# Mutating a nanobody against a lactococcin 972 family bacteriocin

The target is a lactococcin 972 family bacteriocin from Vagococcus salmoninarum: MIIATLLLTTASTALATASLNDRHSGSEVVSETTRYEDGPMAGGWWTRGKSGSNLISEYKHYTKEGRGSCRNGNATFSDGGWKPAETWSKSKVGYTLLGGNKVYYDYK

The starting binder is a 126-residue nanobody: DVQLVESGGGLVQAGGSLRLSCAASGFTFGDYFMYWGRQAPGKGREWVSGIIGPRGSKAYASSVKGRFTISRDNAKNTLYLQMNNLKPEDTALYYCVKDKGSIYDLYSSGQGNFYWGQGTQVTVSS

The predicted pose of the binder on its target:
Amino acid sequence: MIIATLLLTTASTALATASLNDRHSGSEVVSETTRYEDGPMAGGWWTRGKSGSNLISEYKHYTKEGRGSCRNGNATFSDGGWKPAETWSKSKVGYTLLGGNKVYYDYK
Amino acid sequence: DVQLVESGGGLVQAGGSLRLSCAASGFTFGDYFMYWGRQAPGKGREWVSGIIGPRGSKAYASSVKGRFTISRDNAKNTLYLQMNNLKPEDTALYYCVKDKGSIYDLYSSGQGNFYWGQGTQVTVSS
């Protein structure tokens, strides 16, 4: 009788590889170790992560329409909507402690 | 050669103010996006602020919004960071950062090719 070993992987490894630059979208898994981040991303500024008890994604593209969105571990989705260049698109949803939290940006 | 020389750091009491300067040379300053980054003791580097976009759009880390103001003087090739209401958690080595991306190549902005200065130390005592 063969016993299958269940491997549990934590979301604590935040190796976000951005090797695919110039994509019109990106995403990150948010965990306790990836935390809250602000900075330049794909011709815009992306603020994302856990903020207090919330999961947030806020994106502003400098020359194109931009969009910030996020989805928690209960599959609740928040869409900041498409915004003109230099305008913030903001999304927020409750952070789920058991994981499954993702943040997204898009531009067009 | 790209050179970024930061100055204006120092020791200041909580609630105080400092103004950082970054003298830039070796590139057409007004054509490039510029940032401030910082690194606190025992932590990774983090972004603080950027002055970017065709019209000089500004962005700030949420931890500094309302307290810090980024500006640039293209005639003097100088980037500034006015820091008000300083807190002990603002203690860090502050870096002037040049983006690879320019007003002519926006797709290169924020793609990981940055030039960092040597940094200027800011220490905020409680």

The site combines target strands, carrying D38, G39, P40, W45 and K60, with loops carrying G43, Y62, T63, K64 and E86. P40, W45 and Y62 offer ring surfaces to cover, while the aspartate, glutamate and lysines offer polar partners. The nanobody starts out using all three CDRs and part of its framework. Numbering is sequential along each chain and follows no antibody scheme.

All structures and binding effects here are computed, and would need checking at the bench. Each candidate is built on and compared with the best design so far, which I call the template.

## Candidate 1: S109I

The model suggests that S109I raises affinity for the target. The original CDR3 serine makes a backbone-to-backbone hydrogen bond with target G43, whereas isoleucine rests against both G43 and target Y62. A branched hydrocarbon probably covers that ring better than a small hydroxyl can. Binder F33 also gains contact with target Y62, and binder R55 with target E86. S109I is carried forward.

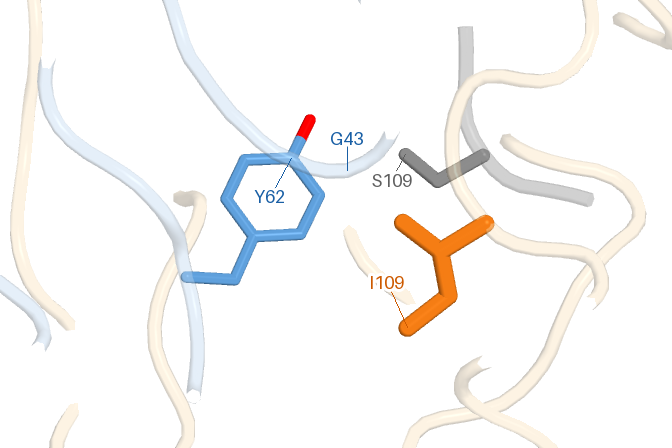
S109I beside target G43 and Y62, with the old side chain gray, the new one orange and target residues blue. Throughout, dashed lines are the polar contacts of just the one model drawn; the discussion ignores those that don't recur across predictions.

## Candidate 2: G50L+L106F

With the template as the baseline, G50L+L106F lowers predicted affinity. Beforehand, G50 in CDR2 just grazes target W45, and L106 in CDR3 leans on target T63. The variant has no reliable pose, so its contacts cannot be read. Both mutations add bulk, and this pair alone cannot show which is responsible. Neither is kept.

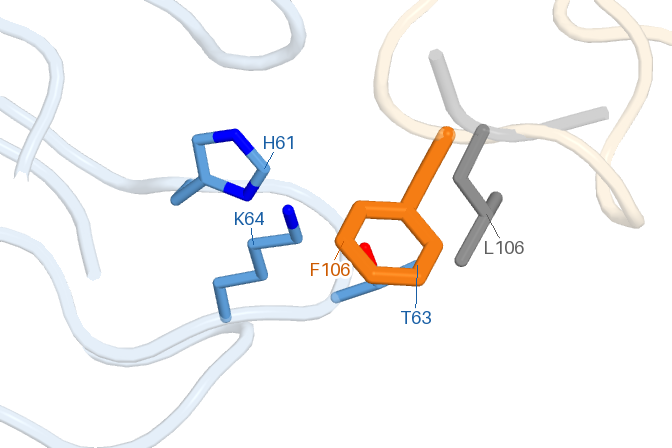
L106F laid onto the template's pose, near target H61, T63 and K64.

## Candidate 3: S57D

With S57D, the binder is expected to hold the target far less firmly. The template's CDR2 serine hydrogen-bonds to target K60, sits against target E86 and also bonds to it through the backbone. Aspartate might look attractive beside the lysine, but it brings negative charge close to the glutamate too. Repulsion is plausible, though there is no dependable pose to confirm it. The template keeps serine.

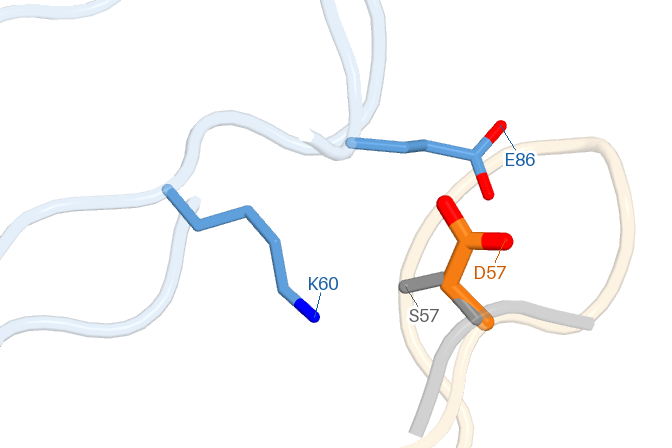
S57D laid onto the template's pose, with target K60 and E86.

## Candidate 4: Y35R

The Y35R variant is predicted to bind much less avidly than the template. In CDR1, Y35 lies against target P40 and W45 and reaches target Y62. Aromatic rings pair well with proline and with other aromatics, so a flexible, charged arginine is probably a poor substitute. The variant cannot be placed with confidence and is dropped.

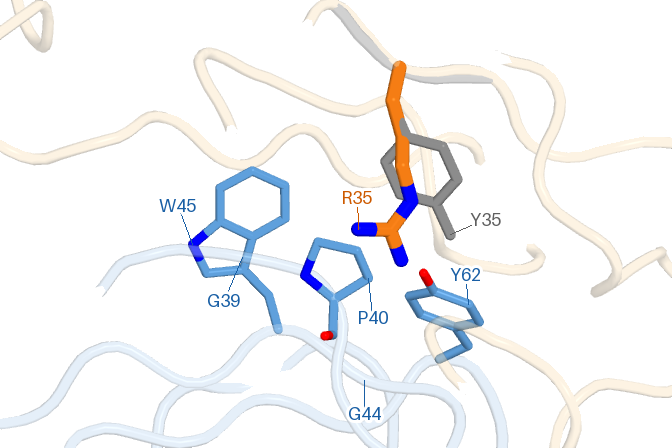
Y35R laid onto the template's pose, among target G39, P40, G44, W45 and Y62.

## Candidate 5: G50K+G110I

Assessed with G50K+G110I, the binder underperforms the template in the model. Both glycines make only glancing contact, G50 with target W45 and CDR3's G110 with target A42 and G43. Larger residues could crowd the interface or strain the backbone, but no convincing pose emerges and the two effects cannot be separated. Both glycines stay.

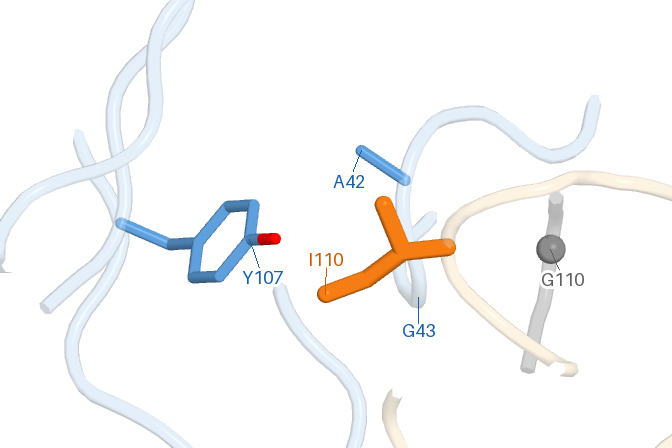
G110I laid onto the template's pose, near target A42, G43 and Y107.

## Candidate 6: R55I

The model suggests that R55I leaves affinity about where it was. In CDR2, R55 forms a salt bridge with target E86. Isoleucine still touches E86 but gives up the charge pairing, and binder S62 loses its hydrogen bond to target Y36. The bridge apparently adds little overall, as often happens when water competes for the charges. The template is unchanged.

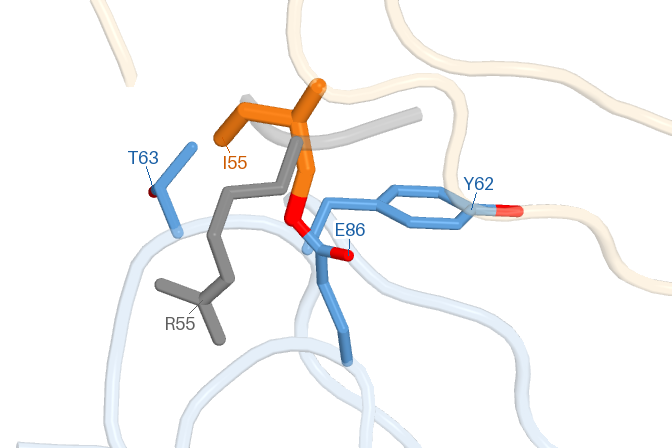
R55I near target Y62, T63 and E86, with the old binder laid onto the new pose.

## Candidate 7: L106F

Relative to the template, L106F keeps predicted affinity near baseline. Leucine leans on target T63, while phenylalanine lies against neighboring K64, apparently an even trade. Since L106F is tolerated alone, G50L becomes the likelier cause of the loss in candidate 2. The template retains leucine.

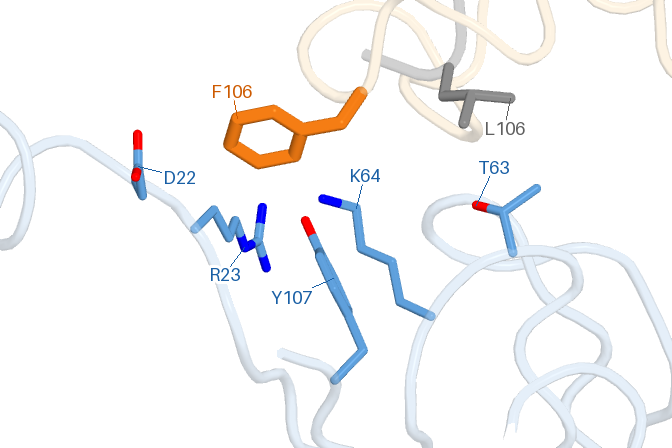
L106F with target D22, R23, T63, K64 and Y107.

## Candidate 8: S57R

With S57R, the binder's modelled grip on the target is far weaker. The mutation replaces the serine that bonds to target K60 and E86, and no trustworthy pose results. Arginine could pair with E86, but might repel K60 or simply be too long. With both charges faring badly, I infer that a small, neutral residue suits this spot. S57 stays.

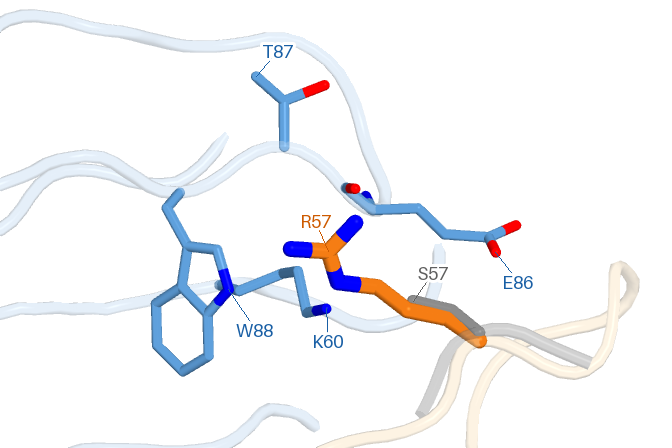
S57R laid onto the template's pose, near target K60, E86, T87 and W88.

## Candidate 9: G50S

The G50S variant is expected to bind far less avidly than the template. Glycine only brushes target W45, yet even serine leaves the complex without a well-defined pose. A sparse contact need not mean spare room: the missing side chain may be what lets W45 approach, or glycine may support the local binder structure. The mutation is discarded.

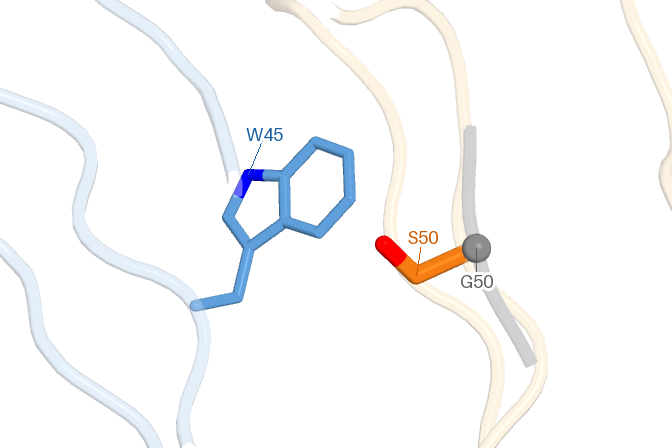
G50S laid onto the template's pose, beside target W45.

## Candidate 10: G53Y+A59Y

Carrying G53Y+A59Y, the binder is predicted to outperform the template. In CDR2, A59 touches target W45 and W88. Tyrosine keeps those partners and extends to target K60 and Y62, plausibly filling space among the rings and the lysine's hydrocarbon stem. Binder position 53 has no lasting target contact before or after, which points toward A59Y without isolating it.

Some contacts disappear: binder W47 leaves target W45, binder S57 stops nestling against target E86, and binder R55 loses its salt bridge to E86. Both mutations join S109I in the template.

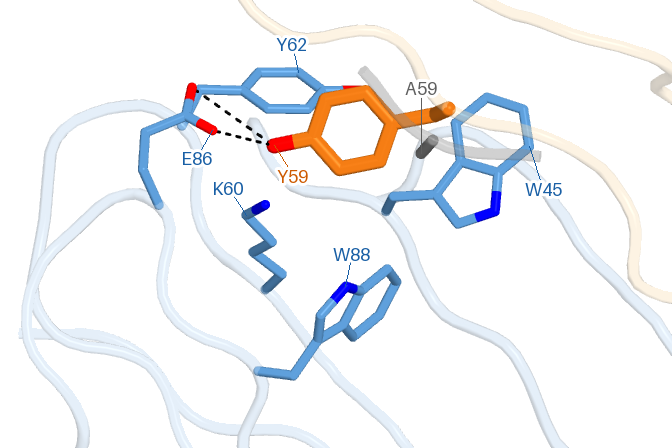
A59Y among target W45, K60, Y62, E86 and W88.

## Candidate 11: Y59R

The model puts affinity far lower after Y59R. The tyrosine spans target W45, K60, Y62 and W88, while the arginine variant has no credible placement. Arginine can stack on tryptophan in other settings, but here the loss of the ring and a positive charge near K60 may outweigh that. Y59 is retained.

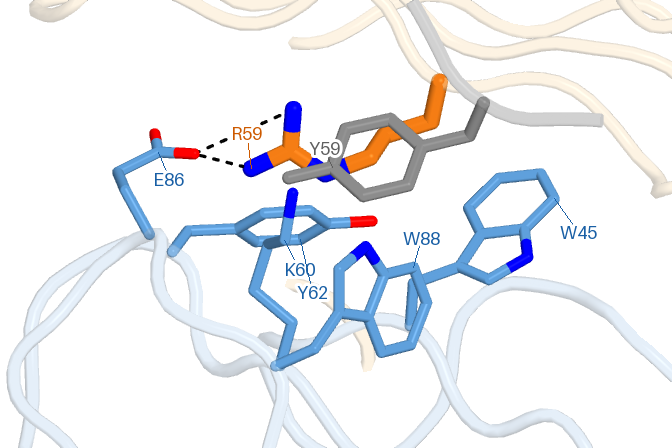
Y59R with target W45, K60, Y62, E86 and W88.

## Candidate 12: G50R

Against the template, G50R sharply lowers computed affinity. Glycine again just skims target W45, and its replacement again leaves the pose uncertain. Charge is unlikely to be the whole explanation, because neutral serine also fares badly. A shortage of room would fit every substitution tried here. The template keeps G50.

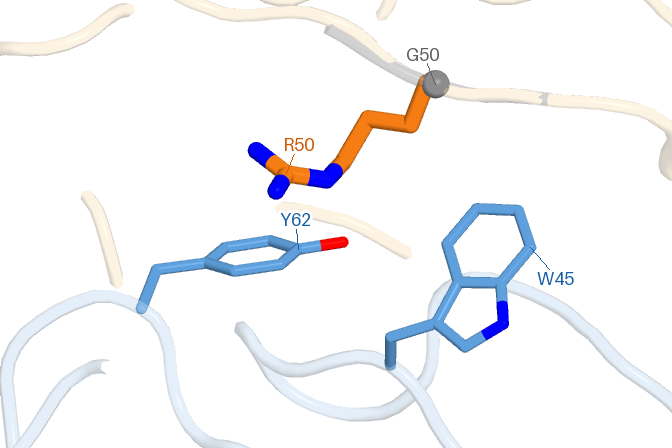
G50R laid onto the template's pose, near target W45 and Y62.

## Candidate 13: Y59A+Q111R

With Y59A+Q111R, the binder is predicted to hold the target less firmly. Alanine retains target W45 but gives up K60, Y62 and W88. In CDR3, Q111 has no consistent partner, whereas arginine touches target A42 and hydrogen-bonds to target Y107.

Binder W47 and S57 settle back against target W45 and E86, respectively, and binder K58 regains a backbone hydrogen bond to target K60. Meanwhile, hydrogen bonds from binder Y35 to target Y62 and from binder S57 to target E86 vanish. The loss fits a useful role for Y59, although Q111R may contribute. Neither mutation is kept.

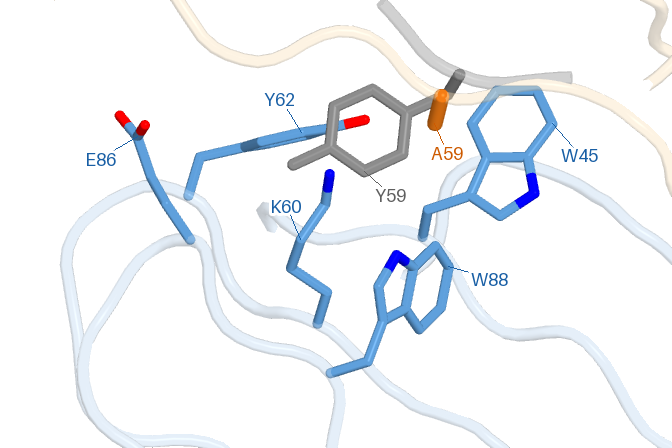
Y59A with target W45, K60, Y62, E86 and W88.

## Candidate 14: I109S

The I109S variant is expected to bind less avidly than the template. Here isoleucine only lightly meets target A42, G43 and Y62, and serine keeps the faint contact with A42 and G43. So small a difference hardly explains the result, but the reversal agrees with candidate 1 in favoring the residue that reaches Y62. Isoleucine stays.

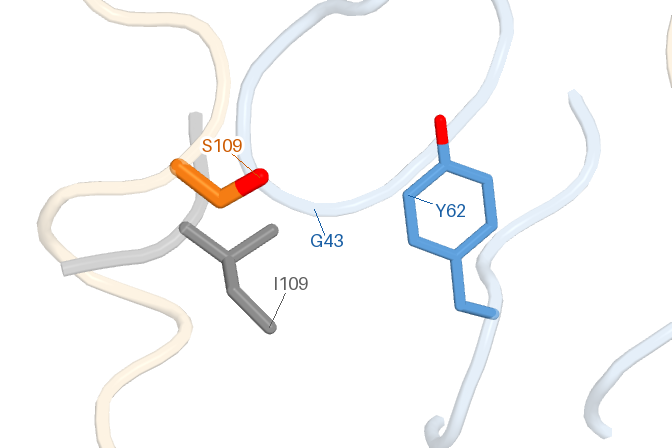
I109S beside target G43 and Y62.

## Candidate 15: Y107Q

Modelled with Y107Q, the binder outperforms the template. Binder Y107, in CDR3, contacts target D22 and K64 in the starting design but has no persistent partner in the current template. Glutamine forms a hydrogen bond to K64, perhaps because its flexible side chain can present an amide oxygen where the rigid tyrosine no longer reaches. Y107Q is carried forward.

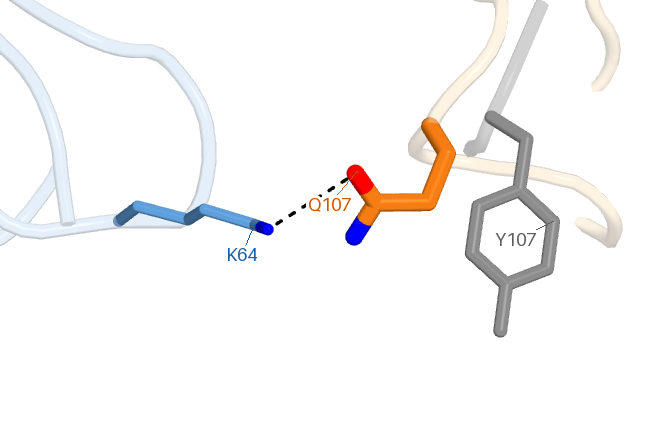
Y107Q beside target K64, with the old binder laid onto the new pose.

## Candidate 16: Y35Q

The model suggests that Y35Q leaves affinity much lower than before. Y35 now covers target P40 and W45 while hydrogen-bonding to target Y62. Glutamine could in principle supply a hydrogen bond, but it lacks the broad aromatic face, which probably matters here. No reliable pose is found, and tyrosine stays.

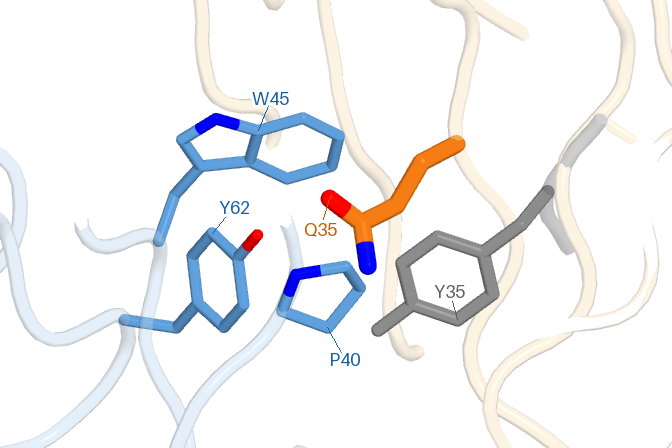
Y35Q with target P40, W45 and Y62.

## Candidate 17: Y35R+G110P

Compared with the template, Y35R+G110P greatly lowers predicted affinity. It removes the ring that meets target P40 and W45 and the hydroxyl that can bond to target Y62. It also alters G110, which now shares a main-chain hydrogen bond with target A42. Proline restricts the backbone and has no amide hydrogen, so it could disturb that pairing. However, the pose is unresolved, and Y35R alone is already very costly in candidate 4, so proline's share is unknown. Both are dropped.

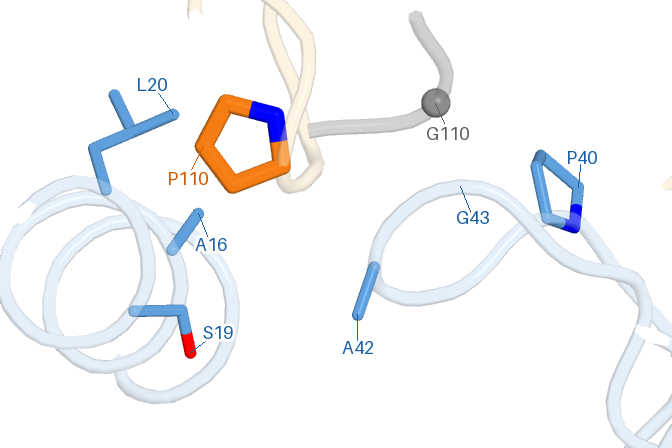
G110P laid onto the template's pose, with target residues including P40, A42 and G43.

## Candidate 18: F114L

With F114L, the binder is expected to hold the target much less firmly. F114 in CDR3 rests against target P40, while leucine makes no sustained target contact. The swap looks conservative, but hydrophobicity alone seems insufficient: meeting the proline probably takes the reach and flat face of the ring. F114 is retained.

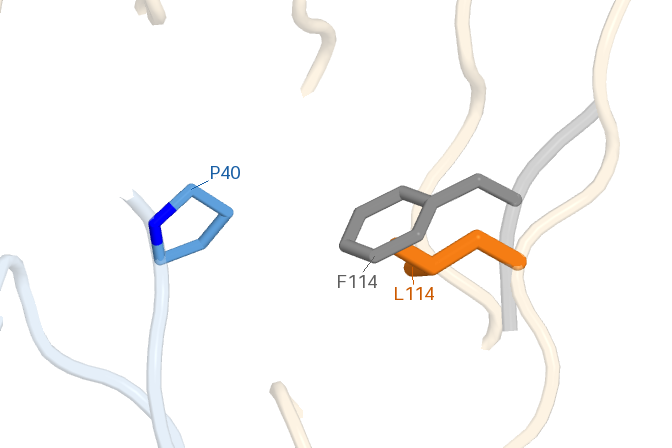
F114L beside target P40.

## Candidate 19: Y35V

The Y35V variant is predicted to bind far less avidly than the template. Valine maintains none of tyrosine's contacts with target P40, W45 and Y62. The pose shifts, and binder R55 loses touch with target E86. Charged, polar and small hydrophobic replacements all fare badly here, suggesting that the large ring helps seat the nanobody. The template stands.

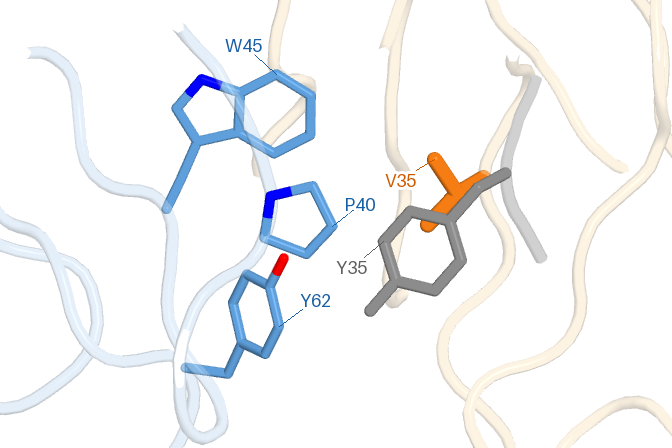
Y35V with target P40, W45 and Y62.

## The resulting design: G53Y+A59Y+Y107Q+S109I

The best design overall is candidate 15: DVQLVESGGGLVQAGGSLRLSCAASGFTFGDYFMYWGRQAPGKGREWVSGIIYPRGSKYYASSVKGRFTISRDNAKNTLYLQMNNLKPEDTALYYCVKDKGSIYDLQSIGQGNFYWGQGTQVTVSS

It is predicted to bind far better than the starting nanobody, with moderate confidence in the modelled interface.

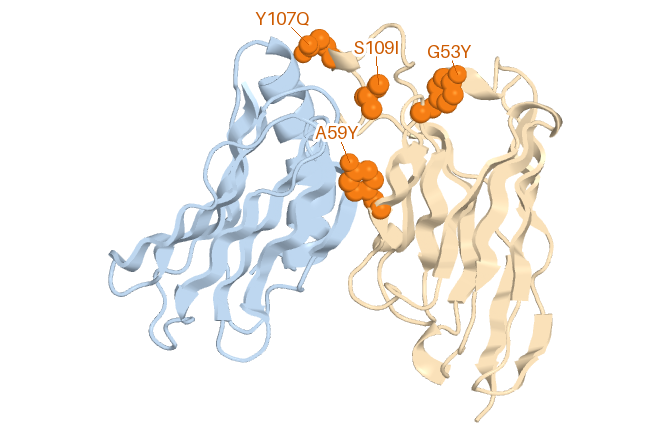
The whole final complex, with the target pale blue, the binder pale orange and side chains that differ from the start as orange spheres.

## What this target wants from a binder

The predictions favor aromatic side chains over the target's rings. Binder Y35 covers target P40 and W45 and bonds to Y62, while binder F114 also meets P40. Binder Y59 spans target W45, K60, Y62 and W88 and, in the final model, hydrogen-bonds to E86. Binder F33 and I52 against target Y62, and framework W47 along target D38 to P40, complete this surface, though none of these is tested by mutation.

Around that core, the predictions favor hydrophobic isoleucine at binder position 109 near target Y62, glutamine at 107 for target K64, and small, neutral serine at 57 beside target E86. Binder positions 55 and 106 tolerate the hydrophobic swaps tried, and the contribution of binder Y53 remains unresolved.

The models argue against removing the binder's rings at 35, 59 or 114, placing either charge at 57, or giving G50 a side chain, even one as small as serine's.